Interviewer: The target is a YolD-like protein from Bacillaceae: MFEPKPVFTTKPVQSQIMPEIIKGMLDSIMDMKRVTKVDYLQTFDISISSNGKNTYINHSQEEPHFRKQLTLTNVNNTFKGTVFIIDDSKTITVMLAEEY

The starting nanobody, numbered sequentially along its chain, is: EVQLVESGGGLVQPGGSLRLSCAASGFTISSYATSWVRQAPGKGLEWIGRIDTDGSTNYNPSLQSLVTISRDNSKNTLYLQMNSLRAEDTATYYCAREDSEYWLLYYWGQGTTVTVSS

In silico complex, binder last:
């Protein structure tokens, strides 16, 4: 899972989520691969600090259960919400949870 | 302002050929790897192939005999040549710029629609 292959963003993702955030999420998946088996569905809950300067990302998967938090600083992010990154064996797709 | 605008779609008969164009602005097309992708009605995205900065190409093995990707750097334009078209090639075709990490197809256009029908 999550071997090198094309990574697509949906149009809503392209319009709402800056590429720096997507790269941070992909980095988080690669870091998770080093310590546990990664599932085909990766879940990201994205929030912003009260002063707007930090982006918080809660990365999780269902099986095996794993979660971690990361913080991106000095990004000009305005997106809040839930993102899925899905490996369907041929490609990886980044989509908003409501698109699933 | 990175933009990609696909054109050249339309109605074509089975067995026919079509060349699609992708006009790029806001970046130099030879400085990034670029890809063609398609989405058939009711289906997911399918990667067709890519052209790297050095001009080398790689294709989806299931399509490689039917397609050729090229570019014209003086026009900042990417091309997809498709031959021996079949009804299952009916789709919206998109060009995409790859990011330098993760083969990320973040920037892509609105697409151009190809309908293969008699």
């Amino acid at each position: 899972m999550f071997e090198p292959k094309p990574v697509f963003t949906t149009k809503p993702v392209q319009s709402q989520i800056m590429p720096e955030i997507i790269k941070g999420m992909l980095d988080s998946i690669m870091d998770m691969k080093r310590v546990t088996k990664v599932d085909y569905l990766q879940t990201f809950d994205i929030s912003i600090s009260s002063n707007g300067k930090n982006t918080y990302i809660n990365h999780s998967q269902e099986e095996p259960h794993f979660r971690k938090q990361l913080t991106l600083t000095n990004v000009n992010n305005t997106f809040k919400g839930t993102v899925f990154i899905i490996d369907d064996s041929k490609t990886i797709t980044v989509m908003l949870a409501e698109e699933y | 302002e990175v933009q990609l605008v696909e054109s050249g779609g339309g109605l074509v008969q089975p067995g026919g050929s079509l060349r699609l164009s992708c006009a790029a602005s806001g970046f130099t097309i030879s400085s990034y790897a670029t890809s063609w992708v398609r989405q058939a009605p009711g289906k997911g995205l399918e990667w067709i192939g890519r052209i790297d900065t050095d001009g080398s190409t790689n294709y989806n093995p299931s399509l490689q005999s039917l397609v050729t990707i090229s570019r014209d750097n003086s026009k900042n334009t990417l091309y997809l040549q498709m031959n021996s078209l079949r009804a299952e090639d009916t789709a919206t075709y998109y060009c995409a710029r790859e990011d330098s990490e993760y083969w990320l197809l973040y920037y892509w256009g609105q697409g151009t629609t190809v309908t293969v029908s008699s």

Designer: Every structure, and every verdict on whether binding rises, falls or holds, is computed rather than measured.

Interviewer: The first trial is p.Ser100Glu, in the binder's CDR3 loop. What happens?

Designer: Ser100 has no lasting contact with the target. The variant scores level with the start, which remains the baseline. Glutamate finds no steady partner either, which probably explains the tie.

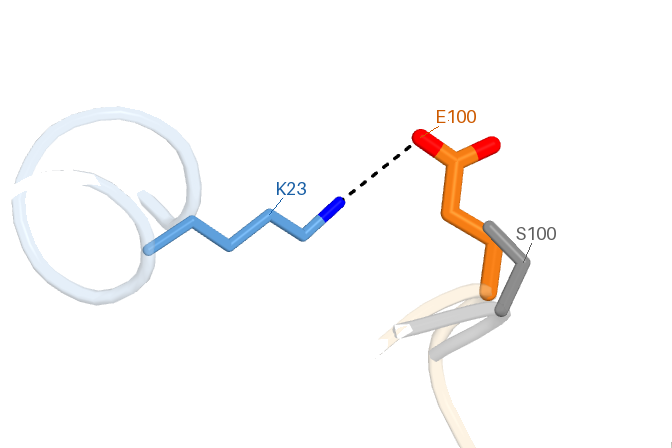
The p.Ser100Glu site and target Lys23, with the old side chain gray, the new one orange and the target blue. Dashes in these pictures mark polar contacts in a single prediction; a bond that most other predictions lack is treated as absent in the text.

Interviewer: What about p.Glu101Arg, next door?

Designer: Glu101 only grazes the target's Lys23. Predicted binding is essentially unchanged, so the baseline stays. Arginine lies against Lys23 and forms a salt bridge with target Asp27, but these contacts bring no evident benefit.

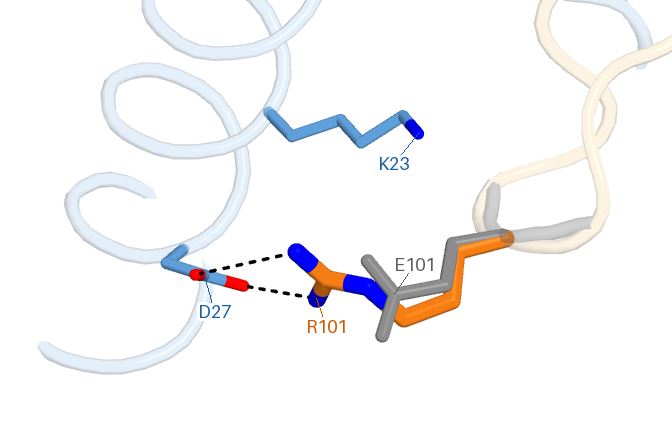
Mutation p.Glu101Arg beside target Lys23 and Asp27.

Interviewer: And p.Tyr102Arg?

Designer: Tyr102 rests on Leu26, Asp27 and Met30 of a target helix and hydrogen-bonds to Asp27. The variant scores below the baseline. Arginine holds no steady contact, and binder Asp99 trades its salt bridge with target Lys23 for contact with Pro19. This partly hydrophobic patch seems to suit a ring better than a flexible, charged chain.

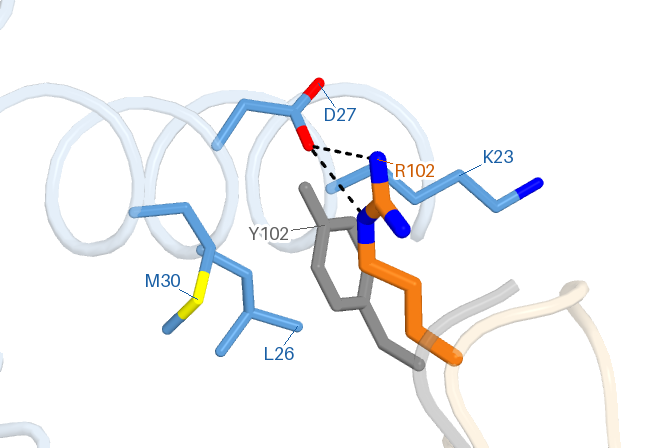
Mutation p.Tyr102Arg with target Lys23, Leu26, Asp27 and Met30.

Interviewer: How do p.Tyr102Leu and p.Tyr106Phe do together?

Designer: Tyr102 sits on that helix, while Tyr106, also in CDR3, nestles among target Thr9, Gln14, Ile17, Met18, Pro19 and Ile22. Its hydroxyl bonds to the backbone of Gln14 and Ile17, and its own backbone to Thr9. The pair brings a large predicted loss. The model cannot place this binder with confidence, so the new contacts are unknown, and neither mutation can be blamed alone.

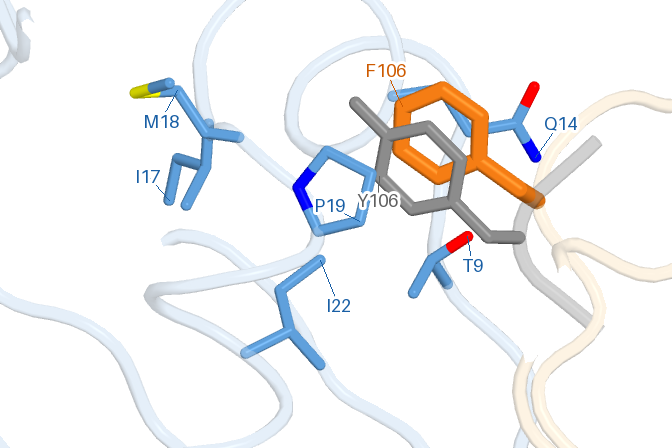
Mutation p.Tyr106Phe among target Thr9, Gln14, Ile17, Met18, Pro19 and Ile22.

Interviewer: What comes of p.Leu104His with p.Tyr107Asn?

Designer: In CDR3, Leu104 lies against target Val7 and Ile22, and Tyr107 just brushes Gln14 and Pro19. By the model, this variant is far less likely to bind. No reliable pose emerges. A polar histidine may sit poorly between two hydrophobic side chains, but its effect cannot be separated from the asparagine's.

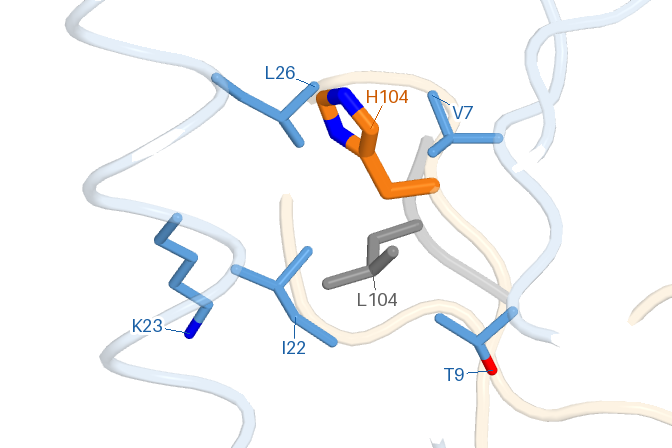
Mutation p.Leu104His, laid onto the earlier pose, with target Val7, Thr9, Ile22, Lys23 and Leu26.

Interviewer: What does p.Leu105Met do?

Designer: Leu105 runs alongside a target strand, pairing backbones with Val7, touching Phe8 and bonding through its backbone to Thr9. Methionine scores above it, and this design becomes the baseline. It keeps the Val7 and Phe8 contacts and reaches target Pro6, though the Thr9 bond drops out. The longer, flexible side chain may cover this hydrophobic surface more fully.

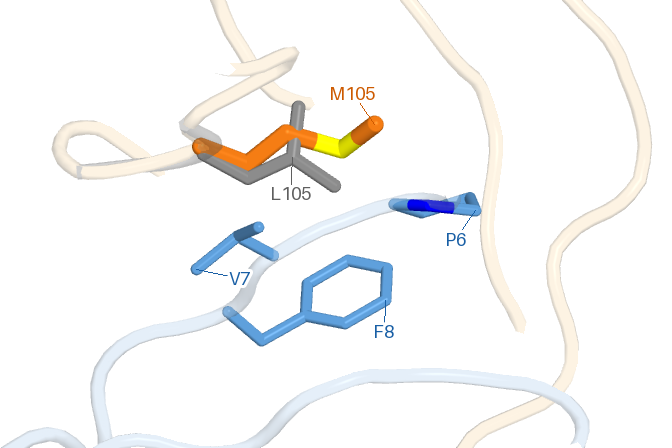
Mutation p.Leu105Met against target Pro6, Val7 and Phe8.

Interviewer: From there, what about p.Asp99Phe plus p.Tyr106Met?

Designer: Asp99, in CDR3, makes a salt bridge with target Lys23, and Tyr106 holds its two bonds to the target backbone. The result falls far below the baseline. Phenylalanine meets target Pro19, while methionine touches Gln14, Pro19 and Ile22 but gives up Ile17, Met18 and both hydroxyl bonds. Those losses are a plausible cause, although the salt bridge disappears too.

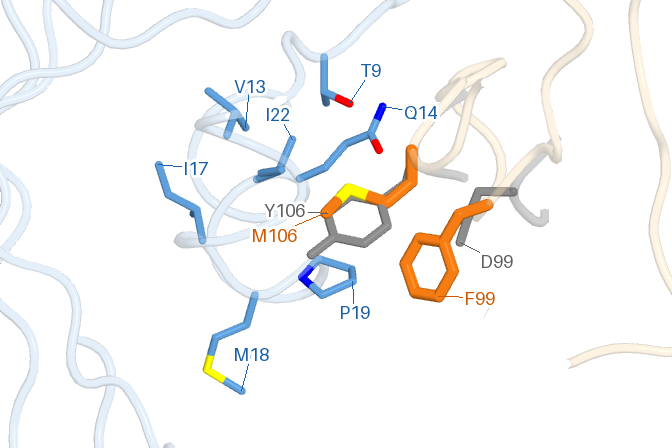
Mutations p.Tyr106Met and p.Asp99Phe, with target residues including Gln14, Ile17 and Pro19.

Interviewer: And p.Glu101Thr?

Designer: In this baseline, Glu101 forms a salt bridge with target Lys23. The prediction hardly moves, and glutamate stays. Threonine only skims Lys23, suggesting that the bridge is worth little, as is common for charge pairs exposed to water.

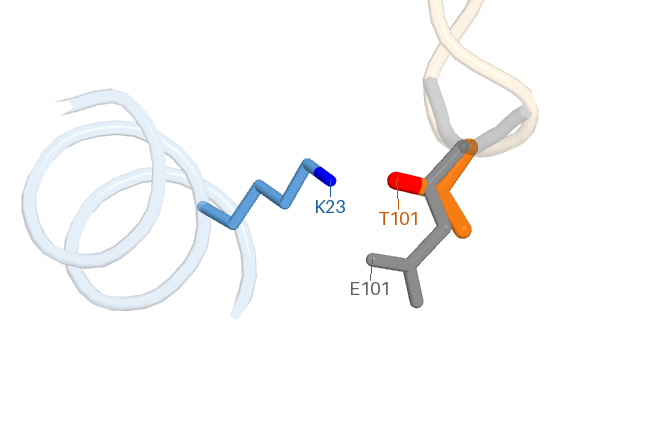
Mutation p.Glu101Thr near target Lys23.

Interviewer: How does p.Tyr106Val fare?

Designer: Tyr106 spans target Gln14, Ile17, Met18, Pro19 and Ile22. The predicted loss is large. Valine makes only a backbone hydrogen bond to target Thr9. It is probably too short to fill the site, and it has no hydroxyl to offer.

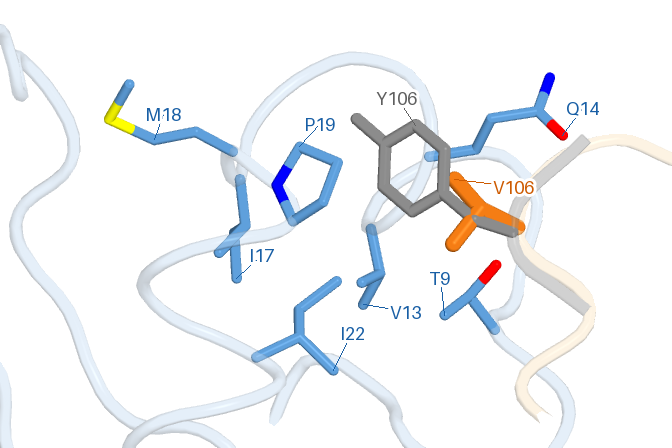
Mutation p.Tyr106Val, with target residues including Thr9, Gln14, Ile17 and Ile22.

Interviewer: The next trial combines p.Glu101Phe and p.Met105Leu. What is the verdict?

Designer: Glu101 pairs with target Lys23, and Met105 covers Pro6 and Phe8 while bonding to Val7. The combination is less likely to bind, by the model. Phenylalanine leans on Pro19 and Lys23, and leucine loses Pro6. Binder Asp99 and Leu104 also let go of Lys23, and Tyr102 loses a bond to the backbone of target Asp27. The cost may be spread over several of these changes.

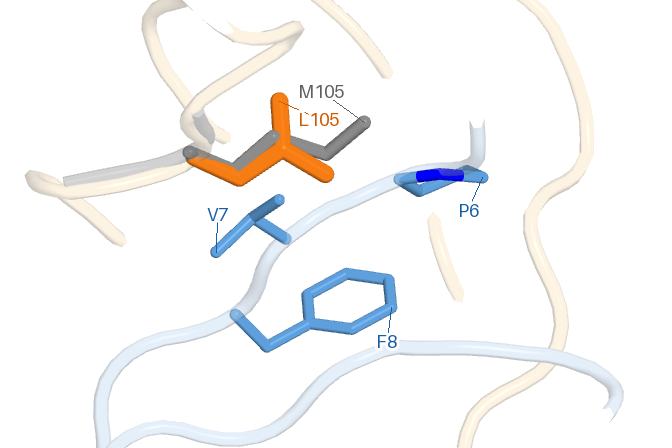
Mutation p.Met105Leu beside target Pro6, Val7 and Phe8.

Interviewer: What about p.Leu104Tyr?

Designer: Leu104 now touches target Val7, Ile22 and Lys23. Tyrosine scores far below it. The modelled complex is too uncertain to read contacts from, but a bulky ring with a polar tip may not fit between the target's strand and helix.

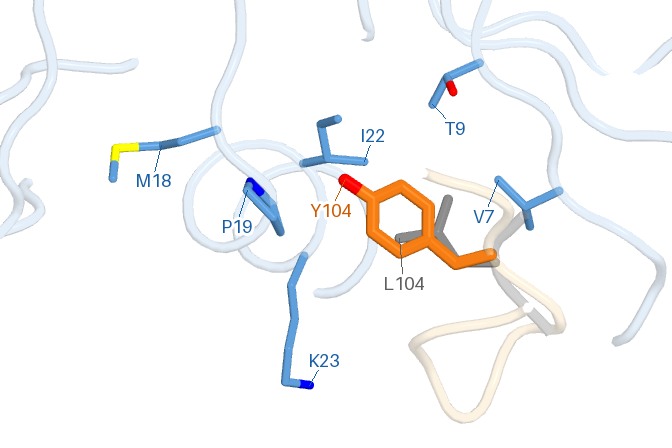
Mutation p.Leu104Tyr, with target residues including Val7, Ile22 and Lys23.

Interviewer: And p.Asp99Ala?

Designer: Asp99 has its salt bridge to target Lys23. Replacing it gives a predicted gain, and alanine joins Met105 in the baseline. Alanine itself scarcely reaches target Pro19. Elsewhere, binder Trp47 gains contact with target Phe8 and Met105 bonds to Thr9, while binder Tyr102, Leu104 and Trp108 each lose an interaction and Glu101 nears the like-charged target Asp27. A small residue may let the loop settle differently, but these mixed changes offer no clear explanation.

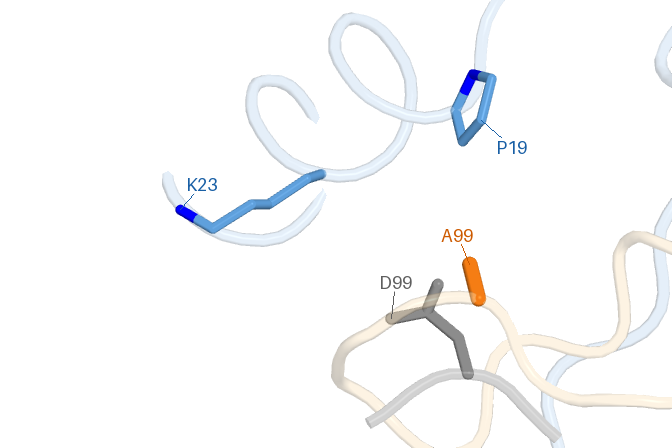
Mutation p.Asp99Ala with target Pro19 and Lys23.

Interviewer: What does p.Tyr106Phe do by itself?

Designer: Tyr106 still bonds to the backbone of target Gln14 and Ile17. The model finds the variant far less likely to bind. Phenylalanine preserves most of the ring contacts but loses Met18 and both of those bonds. New hydrogen bonds to target Thr9 and Lys11 do not compensate. Since the mutation removes only the hydroxyl, that group appears to be central to this site.

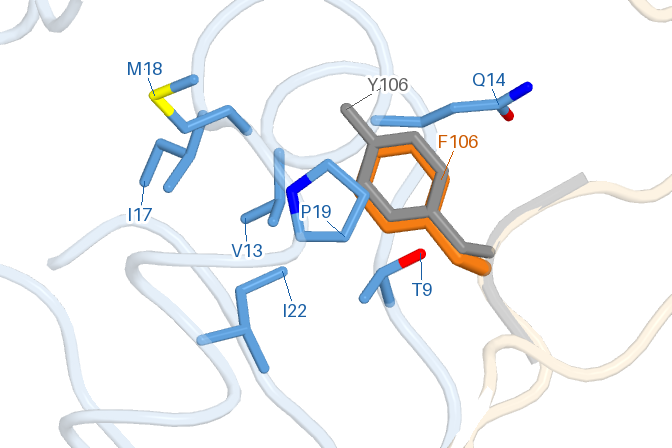
Mutation p.Tyr106Phe, with target residues including Gln14, Ile17 and Met18.

Interviewer: How about p.Tyr102Lys?

Designer: Tyr102 covers target Leu26, Asp27 and Met30, with a hydrogen bond to Asp27. A large predicted loss follows. Like arginine earlier, lysine finds no stable partner, despite the nearby aspartate. An opposite charge apparently cannot replace the tyrosine's broad contact with the helix.

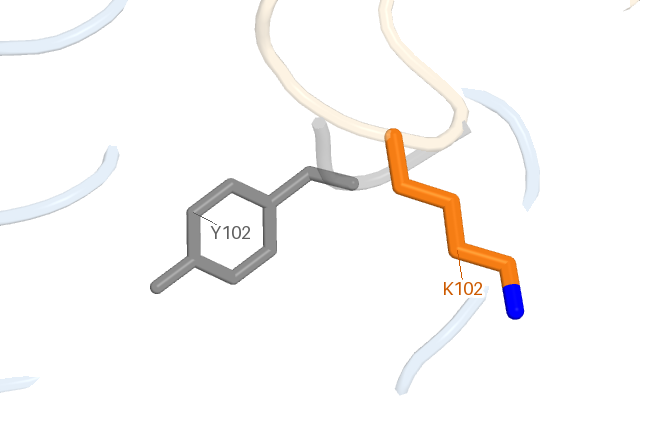
Mutation p.Tyr102Lys, with the old binder laid onto the new pose.

Interviewer: And p.Trp103Arg together with p.Tyr106Val?

Designer: Trp103, in CDR3, lies over target Lys5 and Pro6 and pairs backbones with Val7, while Tyr106 occupies its site around Gln14 and Ile17. This design scores far below the baseline. Arginine keeps Pro6 and the backbone bond but loses Lys5, and valine touches only target Pro19. Valine alone is already very costly in an earlier trial, so this says little about arginine.

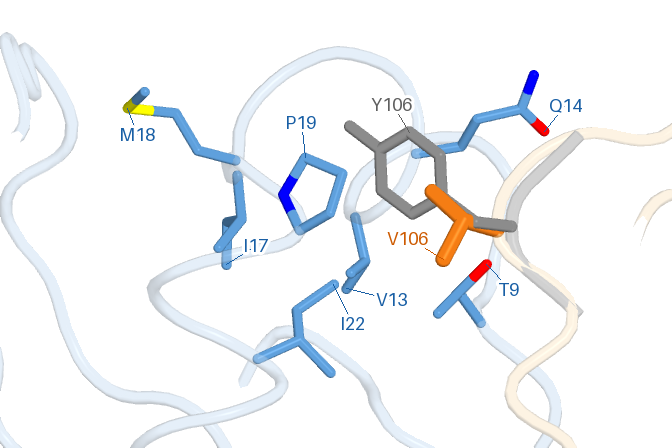
Mutation p.Tyr106Val, with target residues including Gln14, Ile17 and Pro19.

Interviewer: What happens with p.Ser100Glu and p.Met105Leu combined?

Designer: Ser100 still lacks a steady partner, and Met105 touches target Pro6 and Phe8, with backbone bonds to Val7 and Thr9. The pair scores above the baseline, and both mutations carry forward. Glutamate now lies against target Pro19, Glu20 and Lys23, despite sharing the charge of Glu20. Leucine keeps everything except Pro6. The added helix contact may account for the gain, perhaps made possible by Ala99, but neither mutation is tested alone on this baseline.

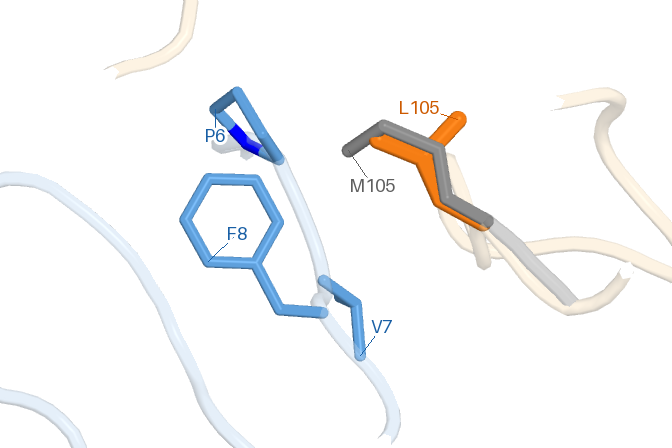
Mutation p.Met105Leu alongside target Pro6, Val7 and Phe8.

Interviewer: And p.Leu105Ile?

Designer: Leu105 touches target Phe8 and bonds through its backbone to Val7 and Thr9. The swap produces a large predicted loss, so leucine stays. Isoleucine retains those contacts and even adds a backbone bond with Thr9, while binder Glu100 loses target Pro19 and Glu20. The local contacts do not explain the drop, though branching close to the backbone might shift the loop.

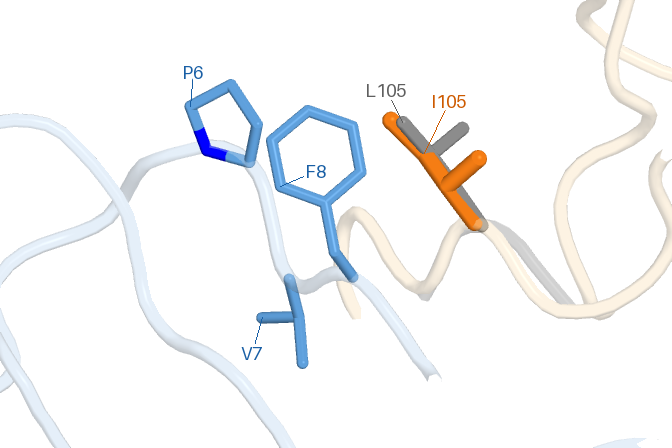
Mutation p.Leu105Ile against target Pro6, Val7 and Phe8.

Interviewer: Which design comes out best overall?

Designer: The one that differs from the start by p.Asp99Ala and p.Ser100Glu, with position 105 back at leucine. It scores far above the start, and its interface is predicted with confidence. Its sequence is: EVQLVESGGGLVQPGGSLRLSCAASGFTISSYATSWVRQAPGKGLEWIGRIDTDGSTNYNPSLQSLVTISRDNSKNTLYLQMNSLRAEDTATYYCAREAEEYWLLYYWGQGTTVTVSS

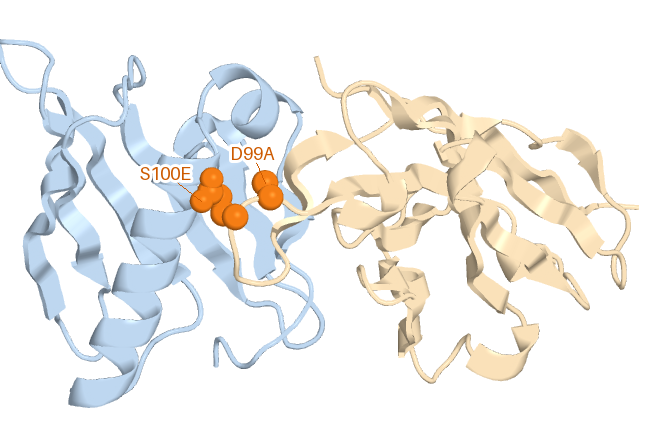
The final complex, with the target pale blue, the binder pale orange and side chains that differ from the start as orange spheres.

Interviewer: So what does this target want from a binder?

Designer: The predictions favor a CDR3 that grips both a strand and a helix of the target. Binder Trp103 and Leu105 pair backbones with target Val7, while framework Val37, Leu45, Trp47 and Trp108 gather around target Phe8.

The clearest preference is for tyrosine at binder position 106, with its hydroxyl bonded to the backbone of target Gln14 and Ile17. Tyrosine is also favored at 102, against target Leu26, Asp27 and Met30, and leucine at 104, between target Val7 and Ile22. Position 105 accepts leucine or methionine. Alanine is preferred to aspartate at 99, glutamate at 100 is favored in the company of Ala99 and Leu105, and 101 tolerates glutamate, arginine or threonine.

The predictions argue against removing the hydroxyl or ring at 106, a positive charge at 102, a polar ring at 104 and isoleucine at 105. They also give little reason to chase salt bridges here, since close fit and hydrogen bonds to the target's backbone appear to count for more.